The target is a TrpR-like protein of the YerC/YecD family, from bacteria.

Target sequence: MVHISKNKVAEPVQEKLFKELTDLFVANTNTAGYSKLLFELLSKTERIMLAKRVGIIGALLNEYSAYEISQLFKVSTSTVIRIETQMQQGGFDYITTIFKKKKARANFLHILETMVTLGFPGVANKRVRAKVQRDMHAWKAGG

Starting minibinder sequence: DDDDDDDDDEDAIFIAIFFAFFVADLLEENKDDPEAREKALKLLESIAKLMKPEDGDELLHYFKSAFFPD

Predicted starting complex, target first:
Amino acid sequence: MVHISKNKVAEPVQEKLFKELTDLFVANTNTAGYSKLLFELLSKTERIMLAKRVGIIGALLNEYSAYEISQLFKVSTSTVIRIETQMQQGGFDYITTIFKKKKARANFLHILETMVTLGFPGVANKRVRAKVQRDMHAWKAGG
Amino acid sequence: DDDDDDDDDEDAIFIAIFFAFFVADLLEENKDDPEAREKALKLLESIAKLMKPEDGDELLHYFKSAFFPD
């Protein structure tokens, strides 16, 4: 049984590295700086993975099903279910507070509506398209 | 009053930046499709309009130089 040796070494190093990363973001004061940092620090694949994860979280919070989300972001339903499970365990509490703000939710719904209106092949599903348009219409009508 | 409208939406810009990365995925997946490339540009422009003008212009410039050399 060597559980202690593996966890001890990994966690202190991870926490220090994570603090150094967040300090870089805190030093930035504008969107251009954040964009440059993300493009320099992350590979293309990593940026896409993060973008899809954020989109999946936002869609789950707006009551989209795993099937609908898989159509919107070209991910497997098992990927969506794993993120939903992690969310139910408190894994995304901070991001959840962001998505519950009025303007952030409006921006999210607007982006989804634009995607389906432009007719990208992955979001051509008529039922998903109708749901996105209905949700944005309801938001505009009453918030 | 109007204070909420002006200042508190940096969190909303955070979401827009991550959706810009989704545009990068769409461009790569459809790099040989001029129609899809045009749709990706329109989506990027819509995302940029959710930001302050100077931030949106910088986002567009960054993505255009990287993915739309024309």

All structures and effects described here are computational predictions of the binding interface, not measurements.

## Step 1: L59K

Problem: Leu59, in the binder's third helix, only grazes the target's Ser35. How does L59K alter the way the binder recognises the target?

Solution: Predicted recognition worsens, and the starting design remains the template. No reliable bound arrangement emerges, so contacts cannot explain the loss.

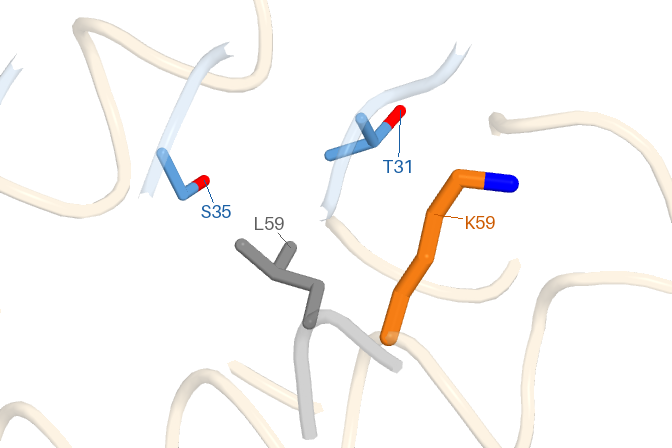
L59K near the target's Thr31 and Ser35, with the old side chain gray, the new one orange and target residues blue. Here and below, any dashes link polar atoms that lie close in one sampled model; the text follows the consensus of the predictions, so the two can differ.

## Step 2: S46A

Problem: Ser46, in the binder's second helix, hydrogen-bonds to the target's His110. Does S46A weaken or strengthen binding?

Solution: Neither; predicted binding is steady, and the template stays. Alanine gives up the hydrogen bond and just brushes the target's Thr114, suggesting that the bond contributes little.

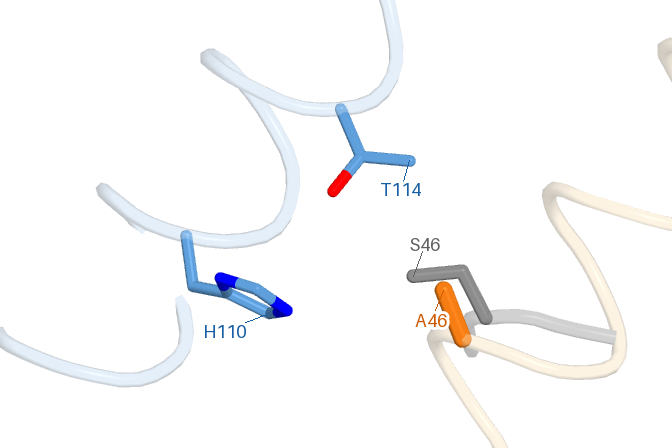
S46A with the target's His110 and Thr114.

## Step 3: D11A and S46V

Problem: Asp11, in the binder's first helix, touches the target's Ile98 and forms a salt bridge with Lys101. Ser46 still bonds to the target's His110. Can D11A with S46V be regarded as beneficial?

Solution: Yes, the pair is predicted to help and enters the template. Ala11 rests against the target's Ile98 and Lys101, and Val46 against His110 and Thr114. The binder's Asp8 gains hydrogen bonds to the target backbone at Lys102 and Lys103. Nonpolar contact may suit both sites, but neither substitution is isolated.

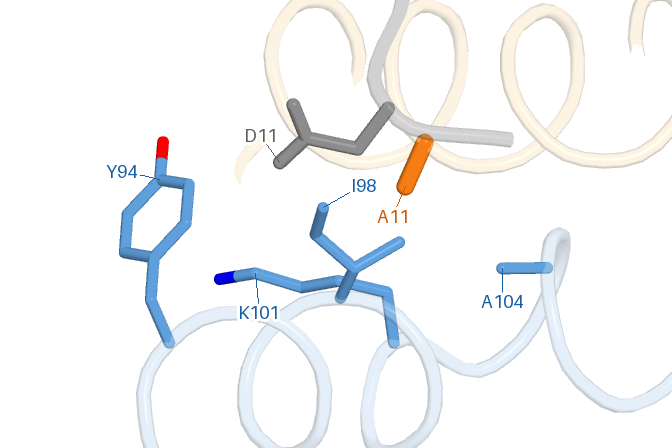
D11A with the target's Ile98 and Lys101.

## Step 4: E58Q

Problem: Glu58, in the binder's third helix, lies against the target's Ala32. How does E58Q alter recognition?

Solution: Predicted recognition is essentially unchanged, and the template stays. Glutamine keeps the same contact, so the charge appears unimportant here.

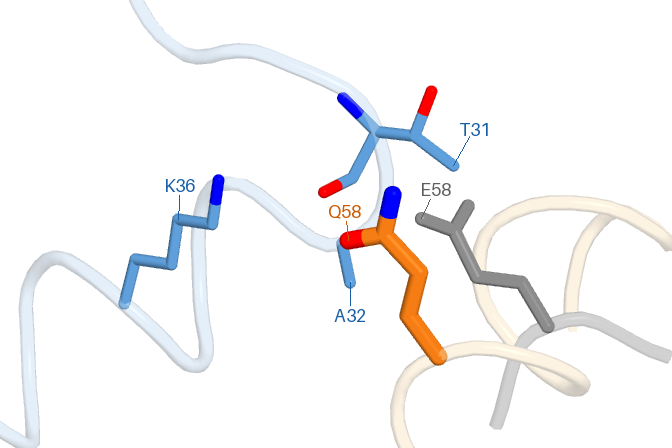
E58Q with the target's Thr31, Ala32 and Lys36.

## Step 5: L26D, A40S and V46P

Problem: The binder's Leu26 touches the target's Phe120, which Ala40 only skims, while Val46 meets the target's His110 and Thr114. Do L26D, A40S and V46P weaken or strengthen binding?

Solution: They weaken predicted binding and are dropped. Asp26 and Ser40 keep similar contacts, but Pro46 loses the target's His110, and the binder's Asp8 loses its bonds to the target backbone. Proline within a helix, or charge beside an aromatic ring, could be responsible.

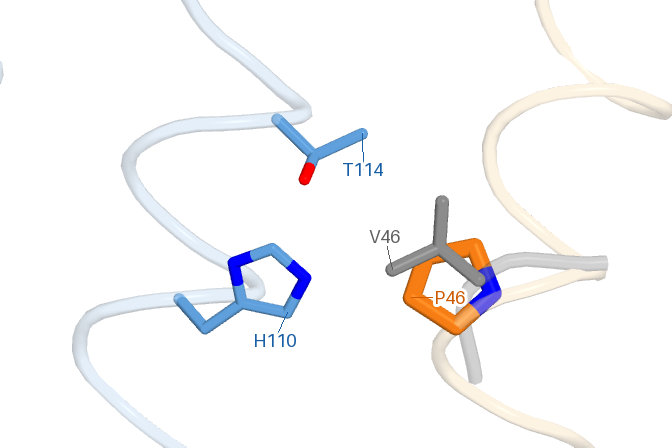
V46P with the target's His110 and Thr114.

## Step 6: D8E

Problem: Asp8, early in the binder's first helix, touches the target's Lys101 and Lys103 and hydrogen-bonds to the backbone of Lys102 and Lys103. Can D8E be regarded as beneficial?

Solution: Yes, it is predicted to be beneficial and joins the template. Glu8 keeps those interactions and also lies against the target's Lys102. Its extra methylene probably helps the acid reach along this positively charged stretch.

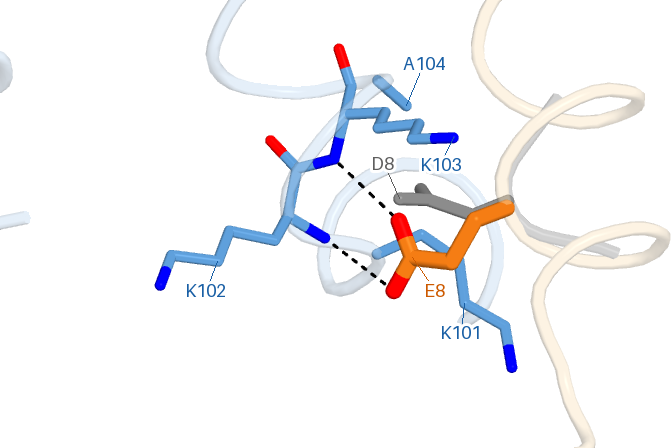
D8E with the target's Lys101, Lys102 and Lys103.

## Step 7: F14Y

Problem: Phe14, in the binder's first helix, sits against the target's Val54 and Ile98. How does F14Y alter recognition?

Solution: Predicted recognition worsens, so Phe14 stays. Tyrosine keeps the target's Ile98 but loses Val54. Its hydroxyl may fit poorly among these hydrocarbon side chains.

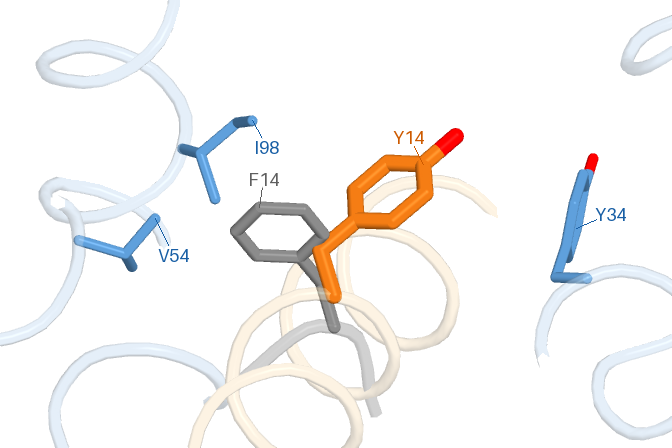
F14Y with the target's Val54 and Ile98.

## Step 8: D7E, D9E and L43M

Problem: The binder's Asp7 grazes the target's Lys101, and Asp9 pairs with its Lys103. Leu43, in the second helix, nestles against the target's Thr114, Met115 and Phe120. Do D7E, D9E and L43M weaken or strengthen binding?

Solution: They greatly weaken predicted binding and are dropped. Both glutamates form salt bridges, while Met43 exchanges the target's Phe120 for Leu118. Losing leucine's fit is a plausible cause, though the substitutions are not separated.

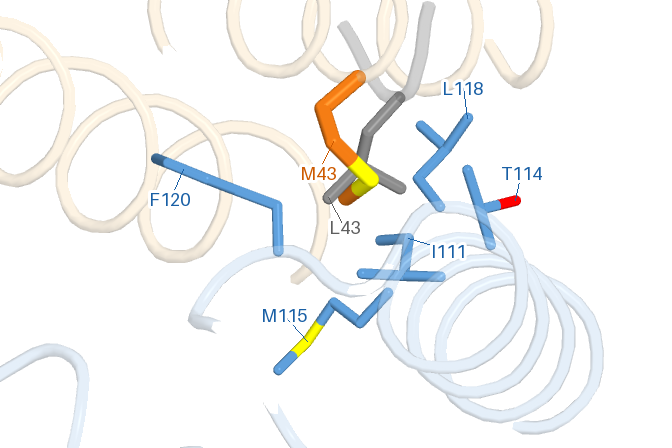
L43M with the target's Thr114, Met115, Leu118 and Phe120.

## Step 9: E8D and A11D

Problem: The binder's Glu8 runs along the target's Lys101 to Lys103, bonding to their backbone, and Ala11 touches the target's Ile98 and Lys101. Can E8D with A11D be regarded as beneficial?

Solution: No, the pair is predicted to be detrimental, and the template stays. Asp11 regains its salt bridge with the target's Lys101, but Asp8 loses its hydrogen bonds and touches only Lys103. The restored bridge apparently cannot compensate.

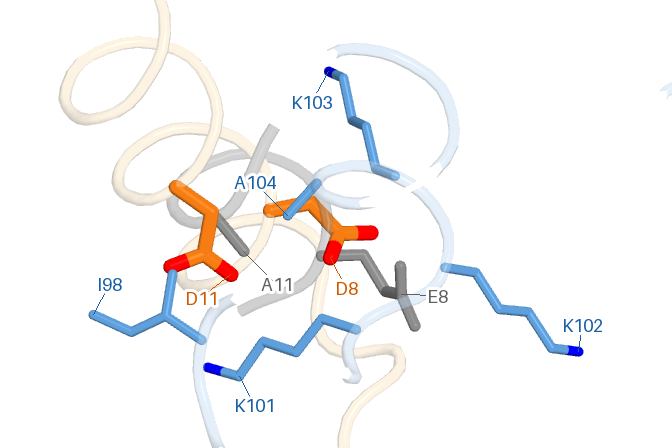
E8D and A11D with the target's Ile98, Lys101, Lys102 and Lys103.

## Step 10: L43V

Problem: The binder's Leu43 contacts the target's Thr114, Met115 and Phe120. How does L43V alter recognition?

Solution: Predicted recognition worsens sharply, so Leu43 stays. Of those target residues, valine reaches only Met115. The shorter side chain probably leaves this hydrophobic patch underfilled in this template.

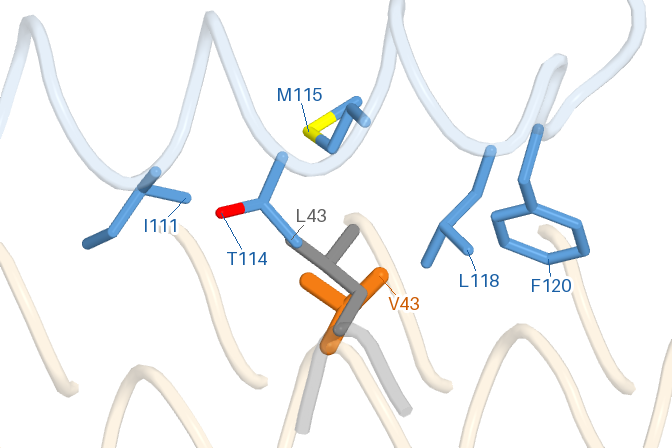
L43V with the target's Thr114, Met115 and Phe120.

## Step 11: A12L, F14L and I15Y

Problem: The binder's Ala12 touches the target's Lys103 and bonds through its backbone to Asn107. Phe14 meets the target's Val54 and Ile98, and Ile15 its Phe99, Ala104, Asn107 and Phe108. Do A12L, F14L and I15Y weaken or strengthen binding?

Solution: They weaken predicted binding and are dropped. Leu12 loses the hydrogen bond, Leu14 shifts to the target's Phe99, and Tyr15 gains Val54 but loses Ala104 and Asn107. The reshuffle suggests that the first helix sits differently, with no single cause identifiable.

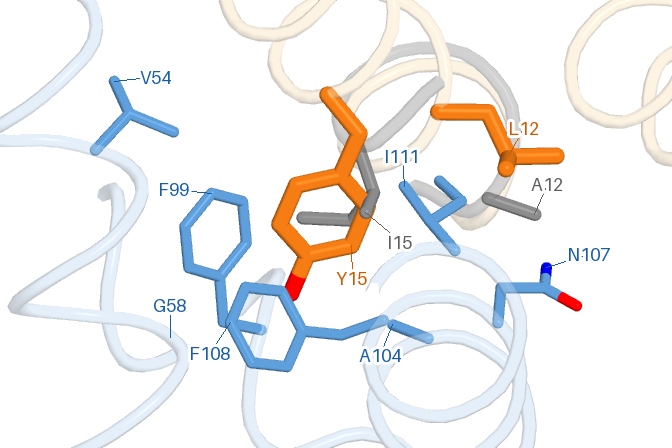
I15Y and A12L with the target's Val54, Phe99, Ala104, Asn107 and Phe108.

## Step 12: F22Y

Problem: Phe22, in the binder's first helix, rests against the target's Phe73 and Met115. Can F22Y be regarded as beneficial?

Solution: No, it is predicted to be detrimental, and Phe22 stays. Tyrosine keeps both neighbours, adds the target's Lys52 and hydrogen-bonds to the backbone of Leu72. These gains do not explain the outcome; burying a hydroxyl may cost more than the bond returns.

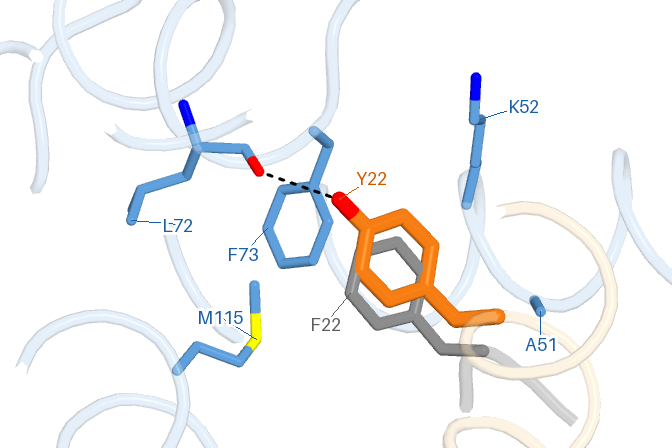
F22Y with the target's Lys52, Leu72, Phe73 and Met115.

## Step 13: A12I, E58Q and F63Y

Problem: The binder's Ala12 contacts the target's Lys103 and Asn107, while Glu58 and Phe63 have no consistent target partner in this template. How do A12I, E58Q and F63Y alter recognition?

Solution: Predicted recognition improves, and all three enter the template. Ile12 keeps the target's Lys103 but loses the bond to Asn107. Gln58 touches the target's Asn30 and bonds to the Thr31 backbone, while Tyr63 meets Phe39. Better anchoring of the third helix may contribute, although E58Q alone made little difference earlier.

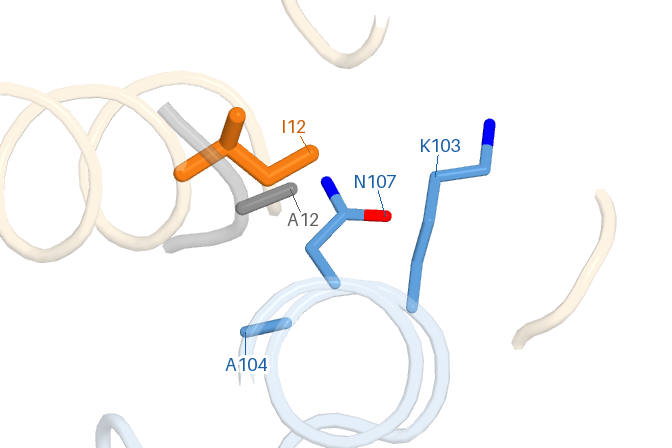
A12I with the target's Lys103, Ala104 and Asn107.

## Step 14: F14Q, K42Y and Q58S

Problem: The binder's Phe14 touches the target's Val54, Ile95 and Ile98. Lys42 meets the target's Leu118, and Gln58 its Asn30 and Thr31. Do F14Q, K42Y and Q58S weaken or strengthen binding?

Solution: They greatly weaken predicted binding and are dropped. Gln14 bonds to the target's Tyr94 but loses Val54 and Ile95. Tyr42 adds the target's Thr114, while Ser58 merely brushes Ala32. Lost hydrophobic contact at position 14 would agree with F14Y, but the lost hydrogen bond at 58 may also matter.

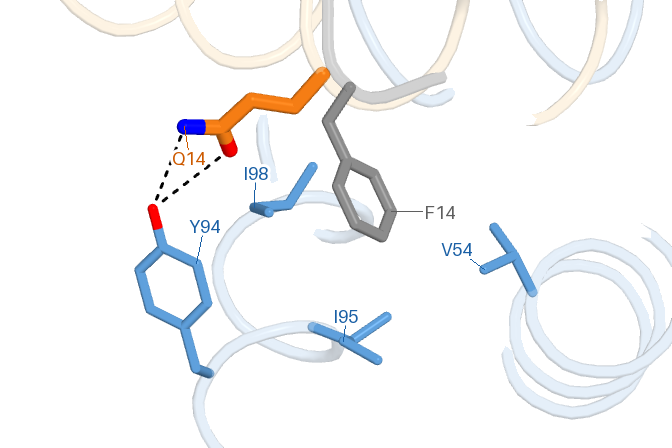
F14Q with the target's Val54, Tyr94, Ile95 and Ile98.

## Step 15: F18L

Problem: Phe18, in the binder's first helix, lies against the target's Leu50 and Val54. Can F18L be regarded as beneficial?

Solution: No, it is predicted to be highly detrimental, and Phe18 stays. Leucine keeps the target's Val54 but loses Leu50. Hydrophobicity alone seems insufficient; this site probably needs the ring's size and reach.

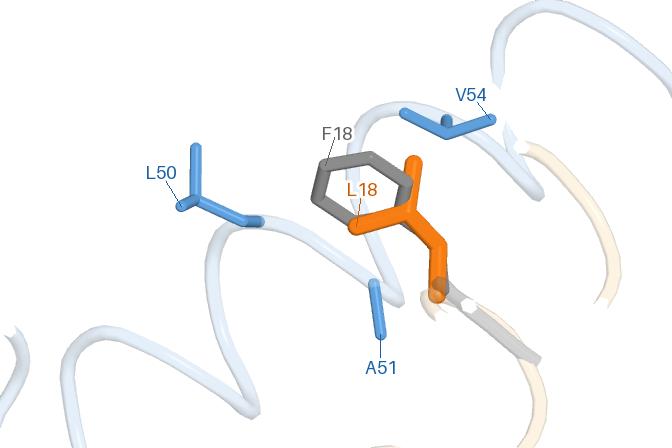
F18L with the target's Leu50, Ala51 and Val54.

## Step 16: F18L, F22L and E28K

Problem: The binder's Phe18 meets the target's Leu50 and Val54, and Phe22 now touches its Ile48, Ala51, Lys52, Phe73, Met115 and Phe120. Glu28 touches the target's Lys44 and pairs with Arg47. How do F18L, F22L and E28K alter recognition?

Solution: Predicted recognition worsens sharply, and the template stays. Leu18 again misses the target's Leu50, Leu22 retains only Lys52, and Lys28 brings positive charge close to Arg47. All look unfavorable, but F18L alone already causes a large loss.

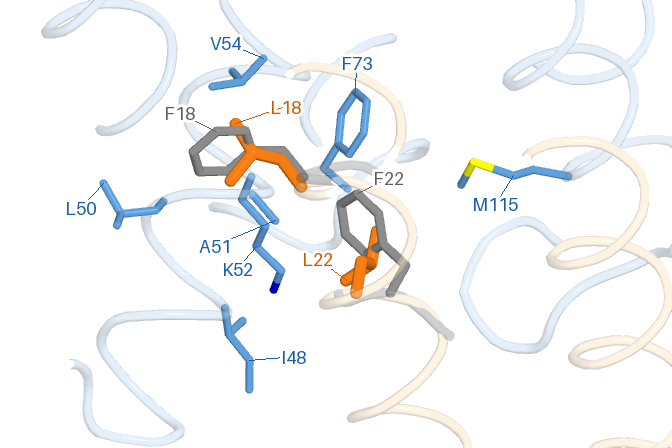
F22L and F18L with the target's Leu50, Lys52, Val54, Phe73 and Met115.

## Step 17: L43V, K52P and Y62F

Problem: The binder's Leu43 contacts the target's Thr114, Met115 and Phe120, while Lys52, in a binder loop, has no lasting contact. Tyr62, in the third helix, touches the target's Ala32, Ser35, Lys36 and Phe39. Do L43V, K52P and Y62F weaken or strengthen binding?

Solution: Neither; predicted binding is steady, and the template stays. Val43 again reaches only the target's Met115, Pro52 stays clear, and Phe62 loses only Ala32. Since L43V alone was very costly earlier, its companions or the changed template may offset it.

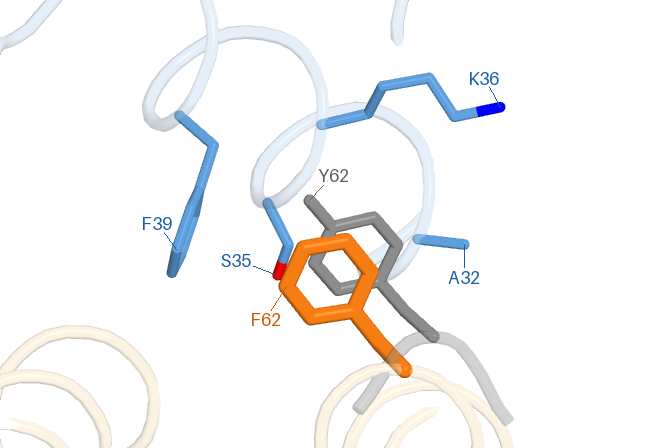
Y62F with the target's Ala32, Ser35, Lys36 and Phe39.

## Step 18: F19Y, V46L and D55T

Problem: The binder's Phe19 sits among the target's Gly55, Phe73, Phe108, Ile111 and Met115. Val46 touches the target's Thr114, and Asp55 hydrogen-bonds to its Thr31. Can F19Y, V46L and D55T be regarded as beneficial?

Solution: No, they are predicted to be highly detrimental and are dropped. The complex is too uncertain to assign contacts. A hydroxyl in the nonpolar pocket around position 19 is one possible cause, but it is not isolated.

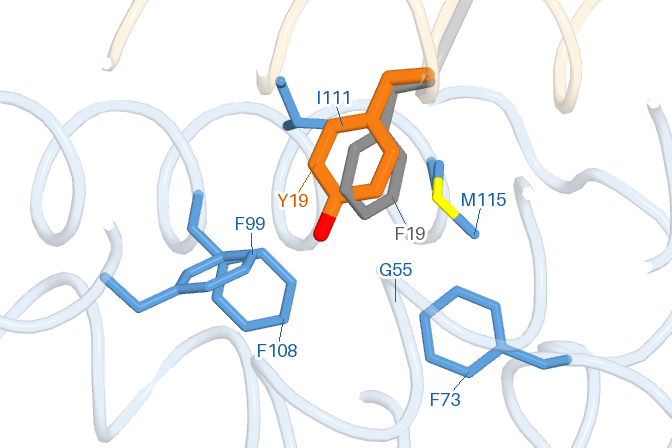
F19Y with the target's Gly55, Phe73, Phe108, Ile111 and Met115.

## Step 19: Y62F

Problem: The binder's Tyr62 lies against the target's Ala32, Ser35, Lys36 and Phe39. How does Y62F alone alter recognition?

Solution: Predicted recognition improves, and Phe62 enters the template. The ring keeps the target's Ser35, Lys36 and Phe39. Tyrosine's hydroxyl made no hydrogen bond to the target, so removing it may spare the cost of stripping away its water. This gain may have helped offset L43V in step 17.

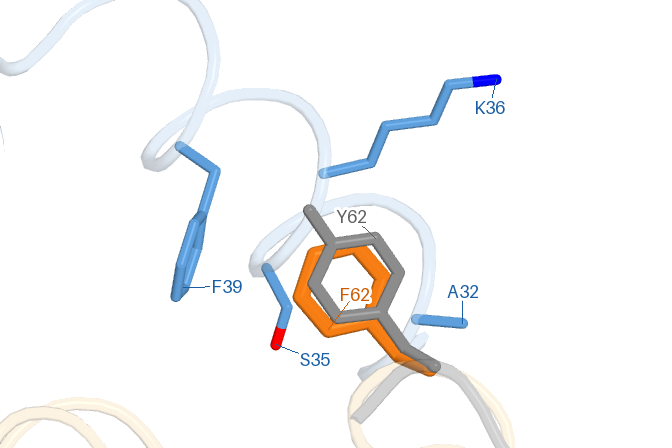
Y62F with the target's Ala32, Ser35, Lys36 and Phe39.

## What the target wants

The best design comes from step 19 and carries D8E, D11A, A12I, S46V, E58Q, Y62F and F63Y. It is predicted to bind far better than the start, with a confidently modelled interface.

Final sequence: DDDDDDDEDEAIIFIAIFFAFFVADLLEENKDDPEAREKALKLLEVIAKLMKPEDGDQLLHFYKSAFFPD

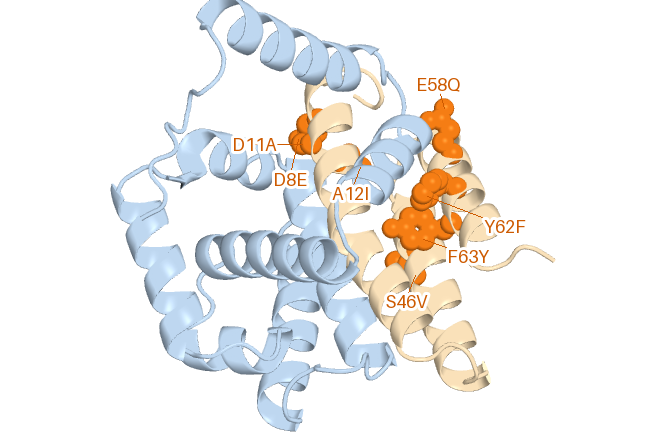
The final complex, with the target pale blue, the binder pale orange and side chains that differ from the start shown as orange spheres.

The predictions favor a hydrophobic first helix, with phenylalanine at binder positions 14, 18 and 22 facing the target's surface around Leu50, Val54, Phe73 and Ile98. The binder's Phe19, Ile15 and Phe21 also line this interface, though none is tested alone. They also favor leucine at 43, against the target's Thr114, Met115 and Phe120, and phenylalanine at 62, against its Phe39.

At the edge, the models prefer glutamate at binder position 8, reaching the target's Lys101 to Lys103. Ala11, Ile12, Val46, Gln58 and Tyr63 succeed in the binder as parts of combinations.

The predictions argue against adding hydroxyls at binder positions 14 and 22, shrinking the side chains at 18 or 43, and placing lysine at 59. Less certainly, they discourage proline at 46 and positive charge near the target's Arg47. An added hydrogen bond or salt bridge does not by itself improve predicted binding; a close hydrophobic fit appears to matter more.